The target was the EF-1-gamma C-terminal domain-containing protein from Naegleria.

Target sequence: MDINEFKRKYSNESDTKAVCDWMFEKISAAPEAWSFWQADYKYNDELSGPAWMQANLVEGYFRNLEALHKNCFASALVLAKDSAQRISMIWLVPTQNYPAEFNSPEIAGSKICEGFDLVKLDPTNETDKQKIIDYFVWNETPGTFDGYSYASGKIFK

Starting minibinder sequence: MSEAERVAERAREVKAEIEPDFARLSEENQARFRYELARRGVDYGDEELDDEDIDVLERFWEEFSAKYLPQ

Predicted starting complex, target first:
Amino acid sequence: MDINEFKRKYSNESDTKAVCDWMFEKISAAPEAWSFWQADYKYNDELSGPAWMQANLVEGYFRNLEALHKNCFASALVLAKDSAQRISMIWLVPTQNYPAEFNSPEIAGSKICEGFDLVKLDPTNETDKQKIIDYFVWNETPGTFDGYSYASGKIFK
Amino acid sequence: MSEAERVAERAREVKAEIEPDFARLSEENQARFRYELARRGVDYGDEELDDEDIDVLERFWEEFSAKYLPQ
């Protein structure tokens, strides 16, 4: 899959679900080239304040990953249920493993591997496929994310 | 002028063209614009947009304003 063509479609086409369907079709033609990774923030119980403050925390992590802009894509969500918040992201990466940059030396507390639990998703599994779609379209249906709802988001592109 | 200065000036010029009409939108539609733009990977308040982000902003504003801007 041409990641730049995906990013152009993602940013410019109004039907984001159709862009995701296009992406899955392209990935299925050469499945060894790309992988999806869910990253769940470890310290959700320490989150406080409005959802935009949590989006700023995500921006801090993204700034440490500038080298990945050429070849990677991610959708990060701040999710809410009552007073509880969660940060969760899905990454699209050009290898079968998450990028080494997720574990690169940085200022303490800035590494994805330190702040997040990582799970590889299977794009041929219908549950995982639907999860990727929900993260990439910013599905606003209440309760979509294990009973949590979309509150804020940031795209890495 | 450096490339970074050119891009920053372009971003300011495009936002200055948009802002008068953006300010005429309802609060609900201003929020809708920011949300839809952010979903496309562009933060309207970001001071560090690149040329590709500015292209997205211009294209999306043209579509959005045609639909939601009061006559």

All structures and changes in binding described here were predicted by computation, and none was measured.

The first trial made the replacement R39F in the binder's second helix, and the modelled interface deteriorated. R39 had donated a hydrogen bond to the target's T16 and had lain against both T16 and W138. With phenylalanine in its place, the binder could not be positioned reliably on the target. An aromatic ring might seem a good neighbour for tryptophan, but arginine combines a flexible hydrocarbon stem with a polar tip, and the ring probably could not serve both purposes. The starting design remained the parent sequence, on which the next replacement was made.

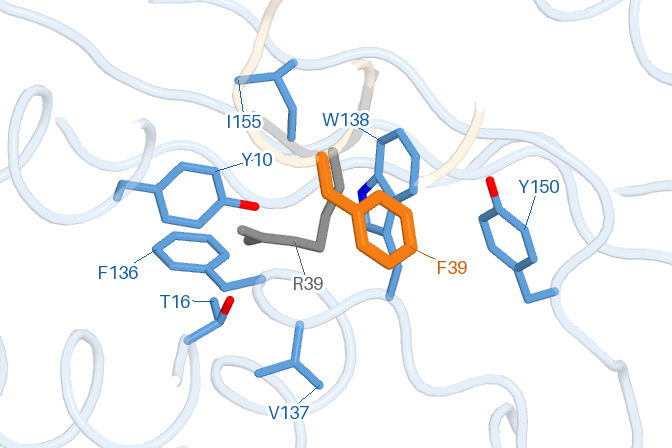
R39F, overlaid on the earlier design's pose near the target's Y10, T16 and W138, with the old side chain in gray, the new one in orange and target residues in blue. Dashes in these pictures mark polar contacts in a single prediction; only those that persist from model to model count as bonds in the text.

In trial 2, R59D in the third helix also caused the modelled interface to deteriorate. The binder's R59 had formed a hydrogen bond with the target's N12, whereas the aspartate variant had no dependable predicted binding arrangement. Aspartate is much shorter than arginine and opposite in charge, and either difference could have mattered. R59 was retained.

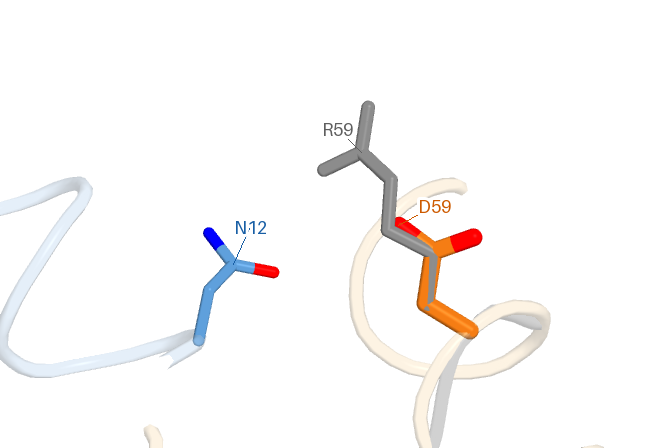
R59D, overlaid on the earlier design's pose beside the target's N12.

Trial 3 introduced Y35K in the second helix, and the modelled interface improved. The binder's tyrosine had rested against the target's W138, E140 and Y150, with hydrogen bonds to E140 and to the backbone of W138. Lysine gave up the contacts with W138 in this model, but stayed against E140 and Y150 and formed a salt bridge with E140. The likely advantage was a positive charge placed beside an acidic residue, on a chain long enough to keep some of the ring's packing. Y35K became part of the parent sequence.

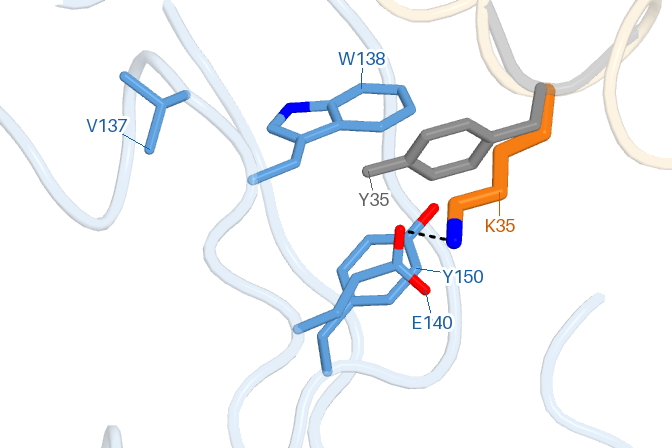
Y35K among the target's V137, W138, E140 and Y150.

With R59Q in trial 4, the modelled interface deteriorated sharply. The hydrogen bond from the binder's R59 to the target's N12 had no identifiable substitute, since the variant's placement on the target was uncertain. Glutamine is neutral and can donate hydrogen bonds, yet it fared worse than arginine, as aspartate had. Taken together, the two results suggested a need for arginine's reach or positive charge, beyond polarity alone. The replacement was discarded.

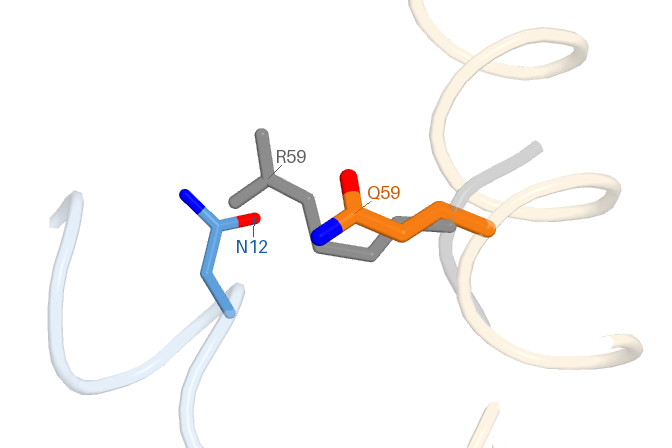
R59Q near the target's N12.

Trial 5 tested E58R in the third helix, and the modelled interface improved. Neither the glutamate nor the arginine made a persistent contact with the target, so the contacts did not explain the gain. Reversing a charge can alter long-range electrostatics or interactions within the binder, but these were only possibilities. E58R was carried forward alongside Y35K.

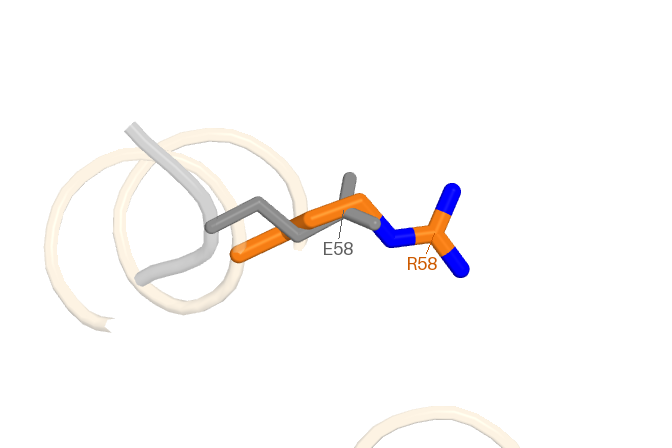
E58R, with no target residue close enough to be drawn.

A large deterioration of the modelled interface followed R39L in trial 6. In the parent sequence, R39 had packed against the target's T16 and W138, hydrogen-bonded to T16 and used its own backbone to bond with Y10. Leucine touched all of these residues but formed no hydrogen bonds with them. Elsewhere, the binder's K35 gained packing and a hydrogen bond with the target's W138, and the binder's R40 bonded to the backbone of the target's E13. Against this, the backbone of R40 lost its bond to the target's S11, and salt bridges from the binder's D43 and D53 to the target's K154 and K157, respectively, disappeared. As with phenylalanine, a purely hydrophobic side chain seemed unable to anchor the helix as arginine did. R39 stayed.

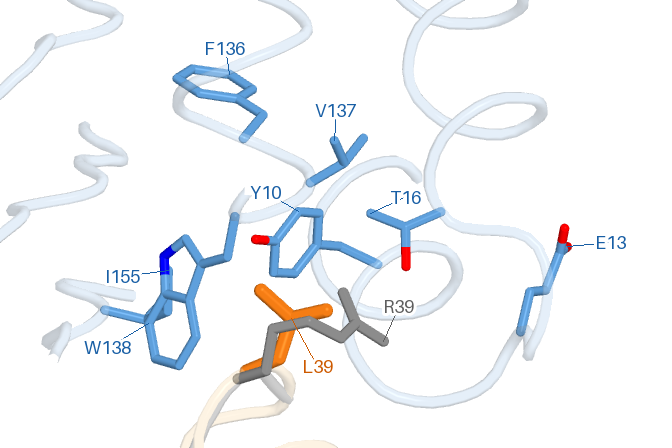
R39L beside the target's Y10, E13, T16 and W138.

In trial 7, R34L in the second helix improved the modelled interface. Position 34 had no lasting contact with the target before or after the replacement, although the binder's R40 acquired a hydrogen bond to the backbone of the target's N12. Any benefit was therefore probably indirect. Leucine is well suited to helices and might have adjusted how this one sat, but the contacts established no cause. R34L joined the parent sequence.

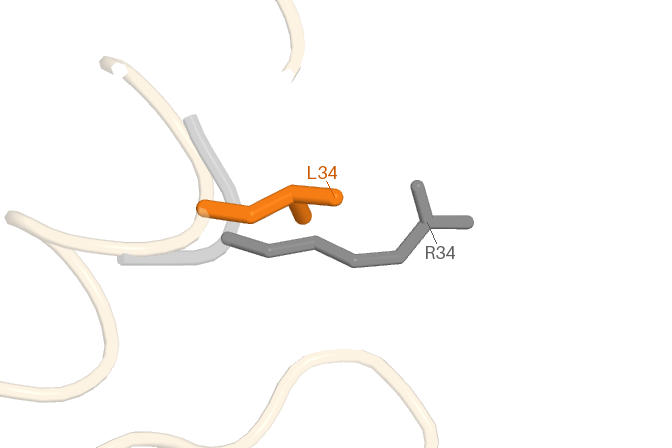
R34L, shown without target residues because none lies close enough.

Trial 8 made the replacement R40H, also in the second helix, and the modelled interface deteriorated markedly. The binder's R40 had lain against the target's S11 and hydrogen-bonded to the backbone at S11 and N12, while its own backbone also bonded to S11. The histidine variant yielded no trustworthy placement. Backbone carbonyl groups are good acceptors for arginine's guanidinium group, and the shorter, usually neutral histidine was probably a poor substitute. The parent sequence was unchanged.

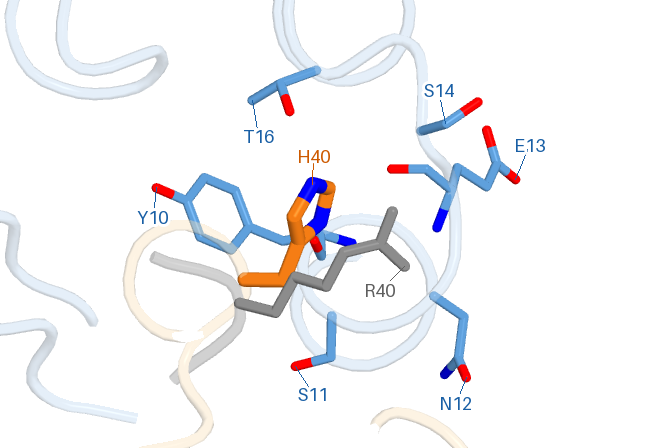
R40H beside the target's stretch from Y10 to S14, together with T16.

Trial 9 combined D53N, V56I and K67E, all in the third helix, and the modelled interface improved. The salt bridge between the binder's D53 and the target's K157 became a hydrogen bond from N53, preserving the pairing without the negative charge. I56 rested against the target's S11 as valine had, with an extra methylene group that may have filled the space better. Position 67 made no regular contact with the target as either lysine or glutamate. In the second helix, the binder's K35 gained packing against the target's W138, and the binder's R39 gained a hydrogen bond to the backbone of the target's Y10. Because the replacements were made together, none could be credited individually. All three entered the parent sequence.

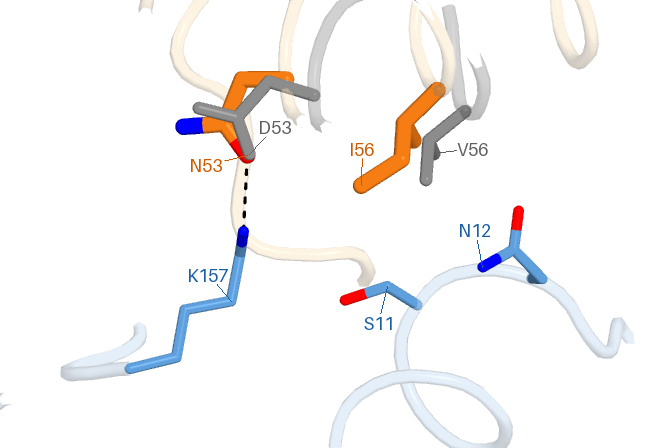
D53N and V56I with the target's S11, N12 and K157.

When I56M was made in trial 10, the modelled interface deteriorated greatly. The binder's isoleucine had packed against the target's S11, but methionine only grazed S11 and N12. The two side chains are both hydrophobic and similar in volume, which pointed to shape as the difference. Isoleucine branches close to the backbone and presents a compact surface, whereas methionine is unbranched and flexible. I56 was kept.

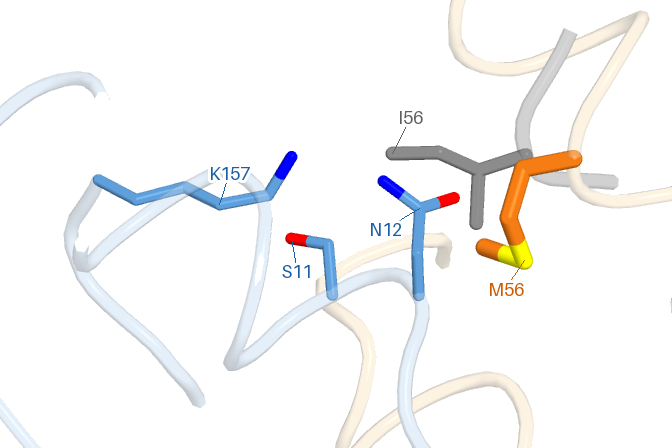
I56M near the target's S11, N12 and K157.

I56Y, in trial 11, likewise produced a severe deterioration of the modelled interface. Where the binder's I56 had sat against the target's S11, no contacts could be assigned to tyrosine, because the variant was not docked with any certainty. The large, flat ring probably did not fit a site that had accommodated valine and isoleucine. This replacement was also dropped.

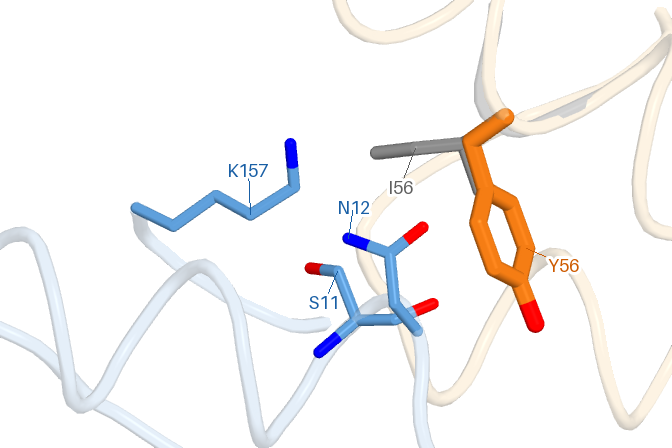
I56Y, overlaid on the earlier design's pose near the target's S11, N12 and K157.

Trial 12 examined A38V in the second helix, and the modelled interface deteriorated. Valine lay against the target's W138 just as alanine had. However, the binder's K35 lost its packing against W138, and the binder's R39 exchanged its hydrogen bond to the backbone of the target's Y10 for a different bond to that residue. The added bulk may have nudged the helix away from its earlier seat, and valine is also less favorable than alanine within a helix. A38 remained in the parent sequence.

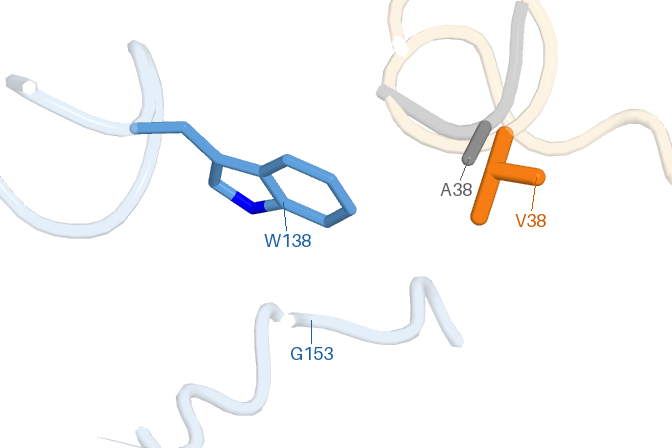
A38V next to the target's W138 and G153.

The replacement I56N in trial 13 made the modelled interface deteriorate substantially. Asparagine lost isoleucine's packing against the target's S11 and merely brushed N12, and the binder's N53 lost its hydrogen bond to the target's K157. New contacts appeared along the binder's second helix: K35 bonded to the backbone of the target's W138, R39 packed against the target's Y10, and R40 bonded to the target's S14. These evidently did not compensate. Together with methionine and tyrosine, asparagine suggested that position 56 needed a compact, branched, nonpolar side chain, even though the surface it faced was polar. Isoleucine was retained.

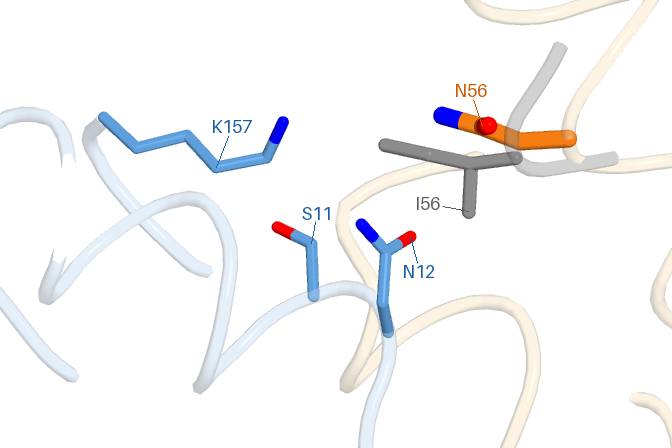
I56N with the target's S11, N12 and K157.

In trial 14, D43N was introduced in the loop after the second helix, and the modelled interface deteriorated. The binder's D43 had formed a salt bridge with the target's K154, a residue that asparagine scarcely reached. The binder's R39 also lost its hydrogen bond to the backbone of the target's Y10. Since aspartate and asparagine are nearly identical in size, the missing charge was the likeliest cause. The same exchange had been accommodated at position 53, though in the company of other replacements, so the two acid–lysine pairs could not be assumed equivalent. D43 was kept.

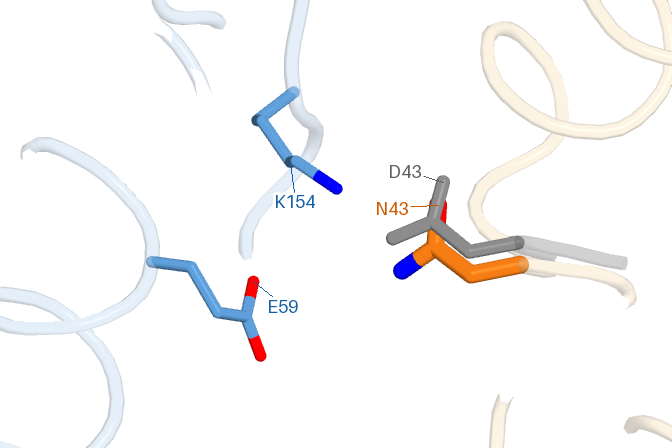
D43N near the target's K154 and E59.

Trial 15 tested R40D, and the modelled interface deteriorated steeply. The binder's R40 had packed against the target's S11, bonded to it through the binder's backbone and reached the backbone of the target's N12. With aspartate, the prediction did not settle on a credible complex. A short carboxylate cannot donate a hydrogen bond to a backbone carbonyl, and it might also have been repelled by the target's nearby E13. The replacement was not carried forward.

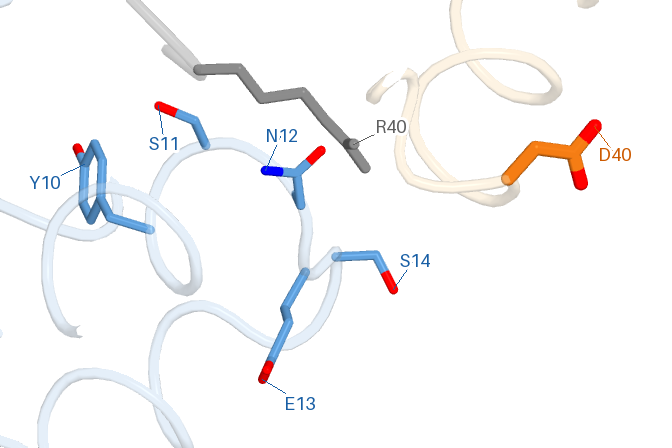
R40D, overlaid on the earlier design's pose beside the target's Y10, S11, N12, E13 and S14.

With R40M in trial 16, the modelled interface deteriorated, though less than with histidine or aspartate. Methionine preserved the packing and the binder backbone's hydrogen bond to the target's S11, but lost the bond to the backbone of N12. The binder's R59 gained a hydrogen bond to the backbone of the target's S11, while the binder's K35 and R39 lost, respectively, their packing against the target's W138 and their bond to the backbone of its Y10. The series at position 40 suggested that a long, flexible chain supplied part of what was needed and arginine's charged tip the rest. R40 stayed.

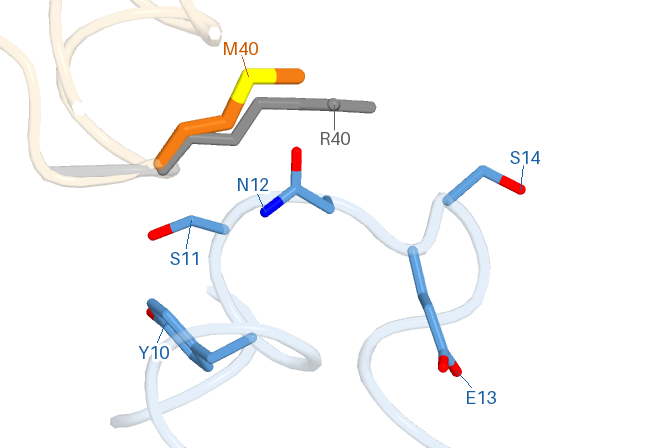
R40M alongside the target's Y10, S11, N12, E13 and S14.

The best design overall was the parent sequence established in trial 9, carrying R34L, Y35K, D53N, V56I, E58R and K67E. Its modelled interface was greatly improved over that of the starting design and was predicted with confidence.

Final minibinder sequence: MSEAERVAERAREVKAEIEPDFARLSEENQARFLKELARRGVDYGDEELDDENIDILRRFWEEFSAEYLPQ

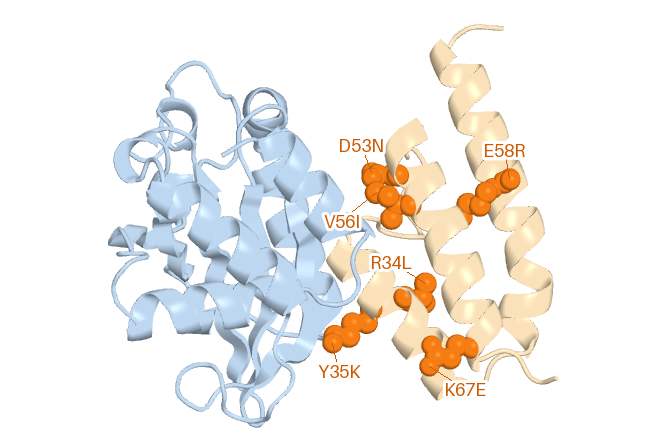
The final complex, with the target in pale blue, the binder in pale orange and the side chains that differ from the start as orange spheres.

For this target, the predictions favored a binder whose second helix carried most of the interface. They preferred lysine at position 35, pairing with the target's E140 and lying against W138 and Y150, and a small alanine at position 38 against W138. They also preferred arginine at positions 39 and 40, where long stems could pack and polar tips could donate hydrogen bonds. The binder's R39 engaged the target's T16, W138 and the backbone at Y10 and E13, while the binder's R40 engaged the target's S11 and the backbone at N12.

Around this core, the predictions favored a negative charge at binder position 43 for the target's K154, a hydrogen-bond acceptor at position 53 for the target's K157, and a compact, branched hydrophobic residue at position 56 against the target's S11. The binder's L34 and R58 were favored without any steady contact with the target, and R59 was preferred to aspartate or glutamine, although its early bond to the target's N12 was not among the final contacts. The changes to avoid, according to the predictions, were hydrophobic substitutes at binder position 39, shorter or uncharged ones at 40, added bulk at 38, loss of the charge at 43, and unbranched, aromatic or polar side chains at 56.